An acidic protein surface poses a chemical problem: its carboxylates are well solvated, so a binder that covers them must replace the water it displaces while also finding nonpolar surface to bury. The site considered here, on a bacterial reactive intermediate/imine deaminase, mixes acidic and hydrophobic side chains across helices and loops. All the structures and binding outcomes below come from computational prediction, not from experiment.

Target sequence: MVRKQIRPETGPKSVGPYSMGLLIDNTVYVSGQLPIDATSNLVAEDIVKQTIQTIENMEHILEASGLSLSDVVKTTVYLTDFEDFDKMNQMYAIYFSYPYPARSCIEVSRLPKNAKISIECVAIAREDMEFEEEDDEACEGCCCD

Starting antibody Fv: VH: QVQLQESGPGLVKPSETLSLTCTVSGFSISLADLHWVRQAPGKGLEWLGVIDRNGKTVYNTPFTSRLTISVDTSKNQFSLKLSSVTAADTAVYYCARESSSNLAHWGQGTLVTVSS VL: EIVLTQSPDFQSVTPKEKVTITCRASQSVENKLHWYQQKPDQSPKLLIKHAFILQSGIPSRFSGSGSGTDFTLTINSLEAEDAATYYCQQNGSKPWTFGQGTKLEIK

In silico complex, binder last:
């Protein structure tokens, strides 16, 4: 079974006991992304800019595993205010296309960094994609062979 | 950091095969869709084709009989072969990596001249 | 095949003026239109993605608008380093296509 942590070279880094993305065989699980830049700062107070950044952070993690937004099958959208739903949905529609991922949209009390939005997703590689497994070989030659 | 670099002969004789290699670093080519684009001197950009991360290719219509794009994952390289070249194939050739369904990362380009 | 027609082909412009470049697609590409800048002897550089989203690191004087078949690249308060050729490109269908280019020169 392939099990591999995914990290894009640029963008937000995890600051706790979780993976930004996790590849299990042909499935990628992406942690809830926030609208933050590489220095962990919110990009704006505005829901439109926050939605764009959140989806692009998610996209960069997918691309680090060879997937794209077209491979996403499930999203969960967290909003702190459903008055932002239509504006979020307009930006979401730019990045996702038919057939759309299954989606939940949930209003929550608060998000980390006082963000207005967070999105997590699950993506599935097409059957004809192949992934290299990471080698778990021990360090040799440190002492004796 | 994503980097791409084209290499190959700068001069190719008519009727022969133009062959170029793009060496990439900062990502595995098995994880990305990879494109070739060319630009004849003083002219605009022309998309040649793509090889996706599954090894499937799509070529621009004028090139379907002459163009081959392939990958060598062991060298982290992908290549272009264009057969039966003419002076009209003189151009700067660029390799590029697709990101967010657009071409955000380009090589420096290499000029190939088709001349006797 | 989707044909992209840019206008104008060439424009000589004064620094600090507003510049507008248009791109018309032969059929709808929705928001799947992107803008590139190319300076002499350099590779193209992505400026605007998805018609209106500014690429990271690109100055805010650049903006894009439009959807479907009619798109616009705008440079507010042109600077000398903006002298370049600009291309629109669509990825709504394969083959991917570029516009013929718009060359901007500084007066």
């Amino acid at each position: 079974m392939v099990r591999k942590q995914i990290r894009p070279e640029t963008g937000p880094k995890s600051v706790g006991p979780y993976s930004m993305g996790l590849l299990i065989d042909n499935t990628v699980y992406v942690s809830g992304q926030l609208p933050i830049d590489a220095t962990s700062n919110l990009v704006a107070e505005d829901i439109v800019k926050q939605t764009i950044q959140t989806i692009e952070n998610m996209e960069h993690i997918l691309e680090a595993s060879g997937l794209s937004l077209s491979d996403v099958v499930k999203t969960t959208v967290y909003l702190t205010d459903f008055e932002d739903f239509d504006k979020m949905n307009q930006m979401y529609a730019i990045y996702f296309s038919y057939p759309y991922p299954a989606r939940s949209c949930i209003e929550v009390s608060r998000l980390p960094k006082n963000a207005k939005i967070s999105i997590e997703c699950v993506a599935i590689a097409r059957e004809d994609m192949e992934f290299e497994e990471e080698d778990d070989e021990a360090c040799e030659g440190c002492c004796c062979d | 950091q994503v980097q791409l670099q084209e290499s190959g002969p700068g001069l190719v004789k008519p009727s022969e095969t133009l062959s170029l290699t793009c060496t990439v670093s900062g990502f595995s080519i098995s994880l990305a869709d990879l494109h070739w684009v060319r630009q004849a001197p003083g002219k605009g950009l022309e998309w040649l084709g793509v090889i996706d991360r599954n090894g499937k290719t799509v070529y621009n219509t004028p090139f379907t009989s002459r163009l081959t794009i392939s990958v060598d994952t062991s060298k982290n390289q992908f290549s272009l072969k264009l057969s039966s070249v003419t002076a009209a194939d003189t151009a700067v050739y660029y390799c590029a990596r697709e990101s967010s369904s657009n071409l955000a990362h380009w090589g420096q380009g290499t000029l190939v001249t088709v001349s006797s | 095949e989707i044909v992209l027609t840019q206008s104008p082909d060439f424009q000589s412009v004064t620094p600090k003026e507003k510049v507008t470049i248009t791109c018309r697609a032969s059929q709808s590409v929705e928001n799947k239109l992107h803008w590139y800048q190319q300076k002499p002897d350099q590779s193209p550089k992505l400026l605007i993605k998805h018609a209106f989203i500014l690429q990271s690191g690109i100055p805010s004087r650049f903006s894009g608008s439009g959807s479907g078949t009619d798109f616009t690249l705008t440079i507010n308060s042109l600077e000398a380093e903006d002298a370049a050729t600009y291309y629109c490109q669509q990825n709504g269908s394969k083959p991917w296509t570029f516009g013929q280019g718009t060359k901007l020169e500084i007066k």

Numbering runs sequentially along each chain, not by an antibody scheme. Binder residues are marked VH or VL, and unmarked residues belong to the target.

At the start, VH L31 and VH R53 meet G66, while VH S99 and VH S100 hydrogen-bond to E63 and E59, respectively. VL K49 forms a salt bridge with E56, and VL H50, VL F52 and VL I53 cover a hydrophobic patch made of I52, M91, I94 and Y95. Each design is built on and compared with the parent sequence, meaning the best one so far.

## Design 1: VH 54 and VL 50

The mutations are N to Y at VH position 54 and H to W at VL position 50. The asparagine, in CDR-H2, only grazes R126 and D128, and the histidine, in CDR-L2, rests against I94.

The design ranks far lower, and the parent sequence stays. No reliable binding pose emerges. Either larger ring might crowd the interface, but their effects cannot be separated here.

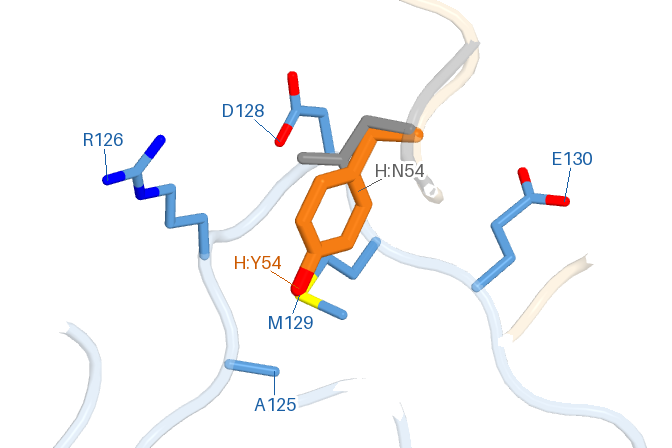
N to Y at VH position 54 is overlaid on the parent's pose near R126, D128 and M129, with the old side chain gray, the new one orange and target residues blue. Here and below, any dashes link polar atoms that lie close in one sampled model; some don't hold up in repeat predictions, and the text doesn't count them.

## Design 2: VH 100

In CDR-H3, S to D at VH position 100 replaces the hydroxyl that hydrogen-bonds to E59.

This mutation is predicted to be very harmful and is dropped. The antibody can no longer be placed with confidence, probably because aspartate brings a negative charge up against E59 and nearby E63.

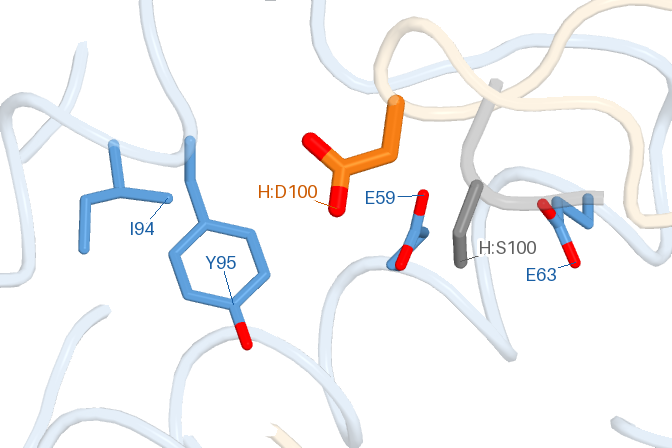
S to D at VH position 100 is shown with E59, E63, I94 and Y95.

## Design 3: VL 52

The mutation F to L at VL position 52 exchanges a CDR-L2 ring, which lies against M91 and I94, for a smaller aliphatic group.

The design ranks higher and becomes the parent sequence. Leucine only brushes I94, and elsewhere VH R53 comes close to the similarly charged R126. These contacts do not explain the gain.

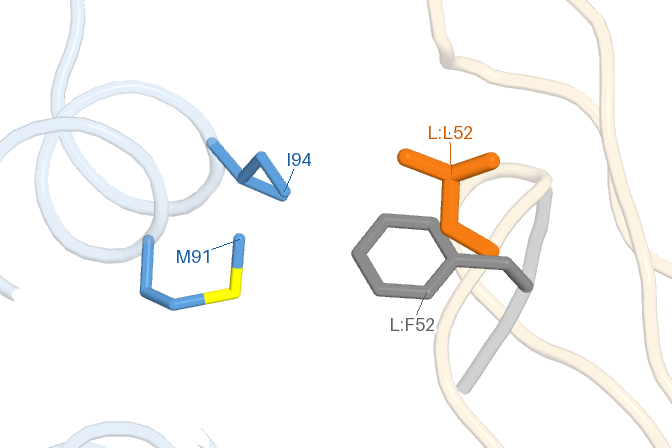
F to L at VL position 52 is shown beside M91 and I94.

## Design 4: VH 31 and 54

This design combines L to Y at VH position 31, in CDR-H1, with N to Y at VH position 54. In the parent, the leucine touches G66 and the asparagine hydrogen-bonds to D128.

The pair is predicted to be helpful, and both are carried forward. VH Y31 contacts A64, S65, G66, M129, F131 and E132, and hydrogen-bonds to the E132 backbone. VH Y54 lies against R126, D128 and M129. Elsewhere, VH S28 gains a hydrogen bond to E132, and VH R53 trades its closeness to R126 for a salt bridge with D71.

The rings probably cover loop surface that the smaller residues cannot reach, though neither earns sole credit. Since VH Y54 is accommodated here, VL W50 becomes the likelier culprit in design 1.

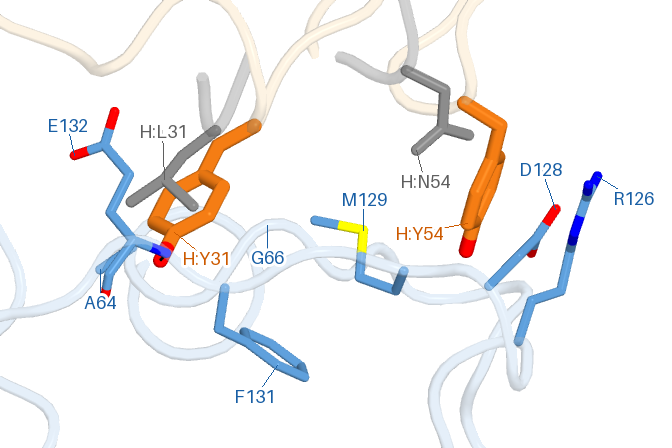
L to Y at VH position 31 and N to Y at VH position 54 are shown with A64, G66, R126, D128, M129, F131 and E132.

## Design 5: VL 31

The single mutation is N to H at VL position 31, a CDR-L1 site where asparagine leans on I94.

It is predicted to be harmless, ranking about level with the parent sequence, which is retained. Histidine also meets I94, while the VH R53 bridge to D71 and a contact between VL I53 and I94 disappear. The ring seems to do much the same job as the amide.

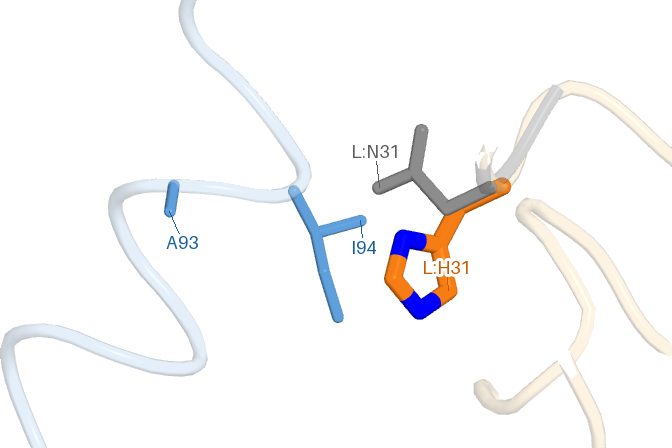
N to H at VL position 31 is shown near A93 and I94.

## Design 6: VH 31 and 99, VL 31 and 92

VH receives Y to H at position 31 and S to R at position 99, while VL receives N to Y at position 31 and G to D at position 92. The old tyrosine spans the surface from A64 to G66 along with M129, F131 and E132. The serine bonds to E63, the asparagine touches I94, and the CDR-L3 glycine has no lasting target contact.

The combination ranks lower and is set aside. The pose shifts, with VH H31 bonding to the E63 and A64 backbones and touching S65 and G66, but giving up M129, F131 and E132. VH R99 forms a salt bridge with E63, VL Y31 stays on I94, and VL D92 finds no steady partner. Lost loop coverage is a plausible cause, although any of the mutations could contribute.

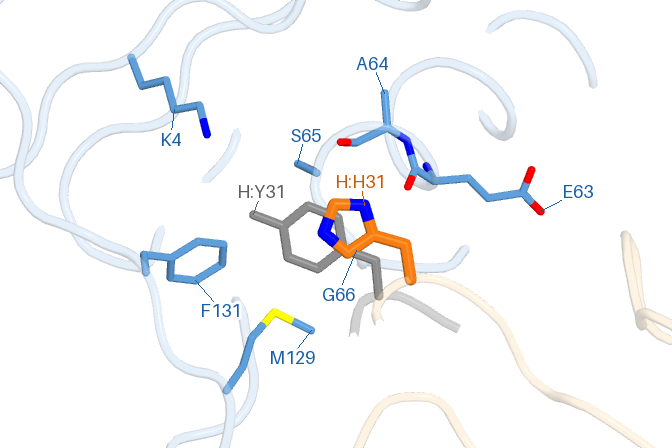
Y to H at VH position 31 is shown with E63, A64, S65, G66, M129 and F131.

## Design 7: VH 54 and 100

Here Y to R at VH position 54 accompanies S to T at VH position 100. The tyrosine covers R126, D128 and M129, and the serine bonds to E59.

Together they are predicted to be very harmful, and neither is kept. VH R54 pairs with D128 but also sits near the positive R126. VH T100 rests on E59 and makes a backbone hydrogen bond to E63. Meanwhile, VH Y31 loses M129 and F131, and VH S28 loses its bond to E132. Repulsion and the missing ring may loosen the hold on this loop, but the arginine is not tested alone.

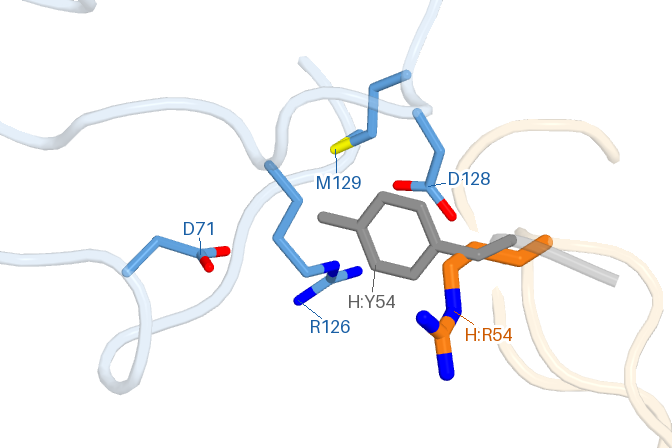
Y to R at VH position 54 is shown among D71, R126, D128 and M129.

## Design 8: VL 31

With N to R at VL position 31, a long cation replaces the amide that touches I94.

The design ranks lower, leaving the parent sequence unchanged. Arginine still contacts I94, while VH R53 loses its D71 bridge and bonds to the L67 backbone. That bridge also vanishes harmlessly in design 5, so a likelier cost is placing a charge beside a hydrophobic patch.

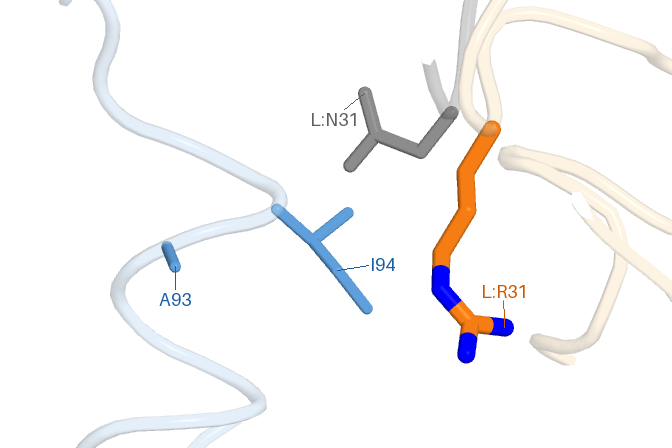
N to R at VL position 31 is shown next to A93 and I94.

## Design 9: VH 31 and 99, VL 52 and 91

The VH mutations are Y to R at position 31 and S to R at position 99, and the VL mutations are L to I at position 52 and N to G at position 91. In the parent, the tyrosine spans the G66 and M129 loops, the serine bonds to E63, the leucine grazes I94, and the CDR-L3 asparagine has no stable target partner.

This set is predicted to be harmful and is discarded. VH R31 keeps only S65 and G66 and approaches the positive K4. VH R99 bridges to E59 and E63, VL I52 sits against I94, and VL G91 remains unengaged. VH S28 also loses E132, and VH R53 loses its G66 packing and D71 bridge. The new salt bridges apparently do not offset the losses around the loops.

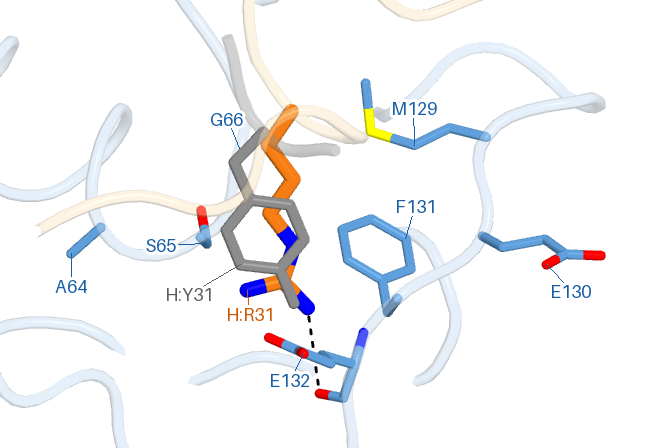
Y to R at VH position 31 is shown with A64, S65, G66, M129, F131 and E132.

## Design 10: VH 99

The mutation S to Y at VH position 99 enlarges a CDR-H3 residue that hydrogen-bonds to E63.

It ranks higher and joins the parent sequence. Tyrosine hydrogen-bonds to H60 and lies against both H60 and E63. Salt bridges from VH R53 to D71 and from VH R97 to E63 are lost, which suggests that a ring covering this helix, with a polar tip, is worth more than those charge pairs.

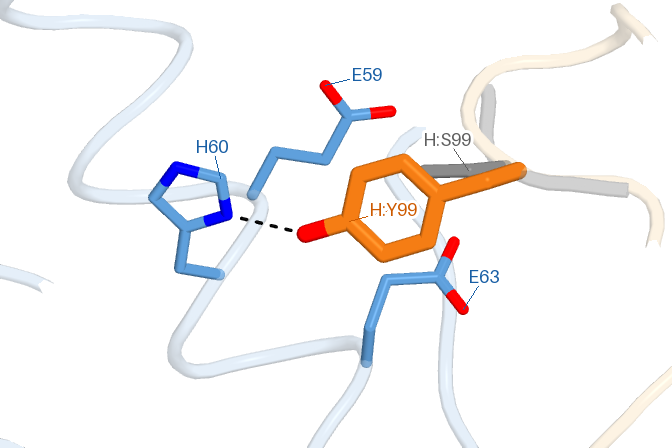
S to Y at VH position 99 is shown with E59, H60 and E63.

## Design 11: VH 28 and 100, VL 31 and 52

VH takes S to P at position 28 and S to T at position 100, and VL takes N to H at position 31 and L to F at position 52. The serines bond to E132 and E59, respectively. The asparagine touches I94 and bonds to its backbone, while the leucine scarcely reaches it.

The combination is predicted to be helpful and becomes the parent sequence. VH P28, in CDR-H1, rests on E132, and VH T100 contacts E59 with a backbone hydrogen bond to E63. VL H31 meets I94, and the restored VL F52 covers M91 and I94.

Added packing may outweigh the lost hydrogen bonds, but no single mutation can be credited. Given design 3, phenylalanine may depend on its neighbours or simply be carried by them. The acceptance of threonine also points to VH R54 as the main problem in design 7.

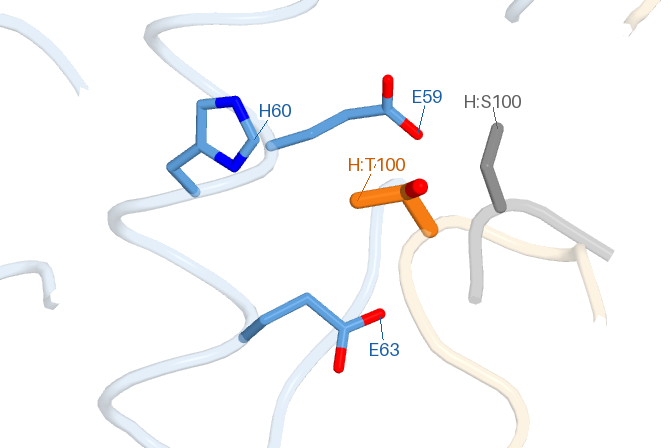
S to T at VH position 100 is shown alongside E59, H60 and E63.

## Design 12: VH 97 and 99

Both mutations lie in CDR-H3: R to K at VH position 97 and Y to T at VH position 99. The arginine makes glancing contact with E9, and the tyrosine engages H60 and E63.

The design ranks far lower and is not kept. Both new residues merely skim E63, and VH T100 swaps its backbone bond to E63 for a bond to E59. Losing the ring on H60 probably matters, consistent with design 10, though lysine may also alter how the loop sits.

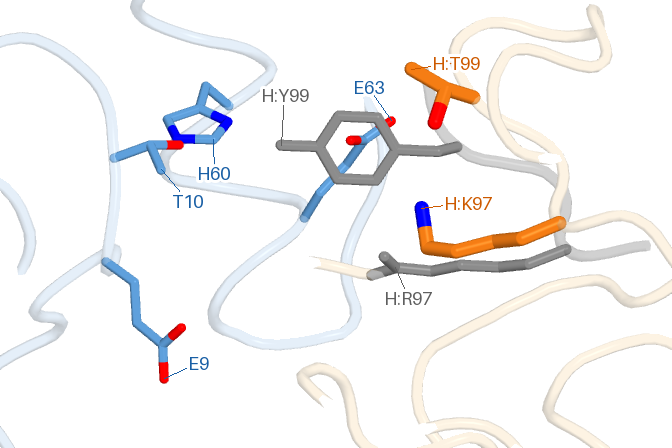
Y to T at VH position 99 and R to K at VH position 97 are shown with E9, T10, H60 and E63.

## Design 13: VH 31

Now Y to R at VH position 31 is made alone. The tyrosine touches A64, S65, G66, M129, F131 and E132, and bonds to the E132 backbone.

The mutation is predicted to be harmful, so tyrosine stays. Arginine contacts G66 and bonds to the A64 backbone, but lies near K4 and misses M129, F131 and E132. Leucine and histidine miss that loop too, so reaching it is probably tyrosine's advantage, with repulsion from K4 a possible extra cost for arginine.

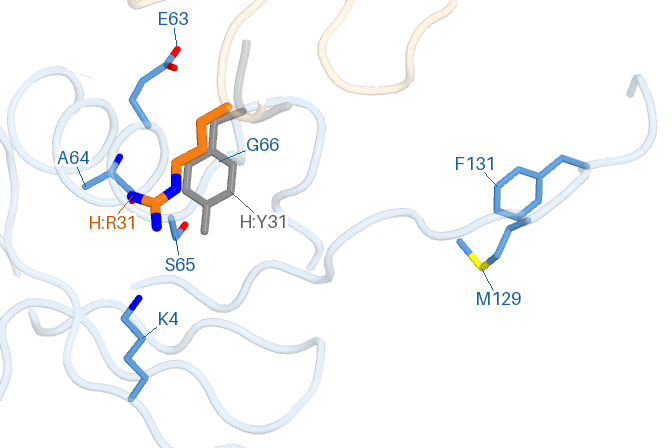
Y to R at VH position 31 is shown with K4, A64, G66, M129 and F131.

## Design 14: VH 53 and VL 49

This design pairs R to S at VH position 53 with K to V at VL position 49. The CDR-H2 arginine bonds to the G66 backbone and touches G66 and M129, while the framework lysine pairs with E56.

It ranks far lower and is rejected, with no dependable pose to inspect. At least one of these long, basic side chains probably anchors the interface.

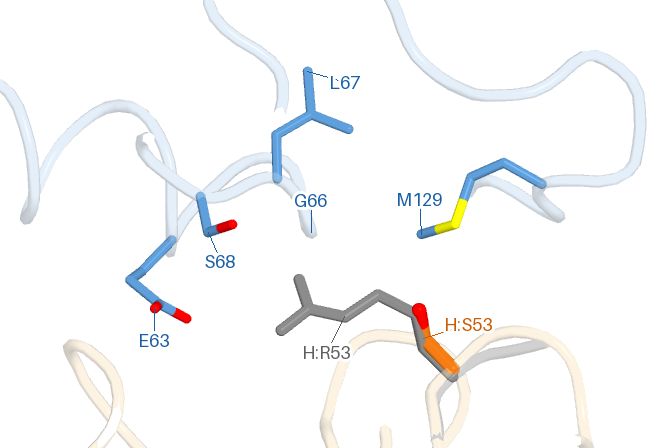
R to S at VH position 53 is overlaid on the parent's pose near G66, L67, S68 and M129.

## What the target wants

The best sequence overall is design 11, which ranks far higher than the start and has a confidently predicted interface. It carries the new residues VH P28, VH Y31, VH Y54, VH Y99, VH T100 and VL H31.

Final sequence: VH: QVQLQESGPGLVKPSETLSLTCTVSGFPISYADLHWVRQAPGKGLEWLGVIDRYGKTVYNTPFTSRLTISVDTSKNQFSLKLSSVTAADTAVYYCAREYTSNLAHWGQGTLVTVSS VL: EIVLTQSPDFQSVTPKEKVTITCRASQSVEHKLHWYQQKPDQSPKLLIKHAFILQSGIPSRFSGSGSGTDFTLTINSLEAEDAATYYCQQNGSKPWTFGQGTKLEIK

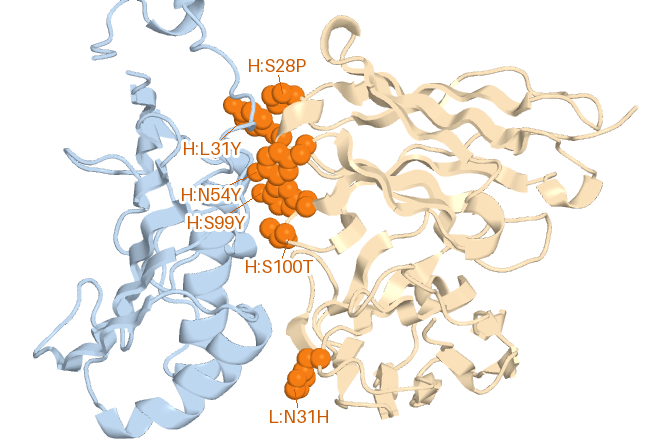
The final complex is shown with the target pale blue, the binder pale orange and side chains that differ from the start as orange spheres.

The predictions favor aromatic coverage with polar tips: tyrosine at VH 31 spanning the G66 and M129 loops, at VH 99 on H60 and E63 and, with less direct evidence, at VH 54 against R126 and M129. They also favor a small, neutral hydroxyl residue at VH 100 beside E59, and keeping VH R53 on G66 together with VL K49 at E56. On the hydrophobic patch, they support retaining VL H50 and VL I53, with leucine or phenylalanine at VL 52 and asparagine or histidine at VL 31.

They disfavor aspartate at VH 100 and arginine at VH 31 or VL 31, and probably arginine at VH 54 and tryptophan at VL 50. Although the site is acidic, every design that adds an arginine ranks lower, so the predictions favor preserving the E56 charge pair and extending packing over adding positive charge.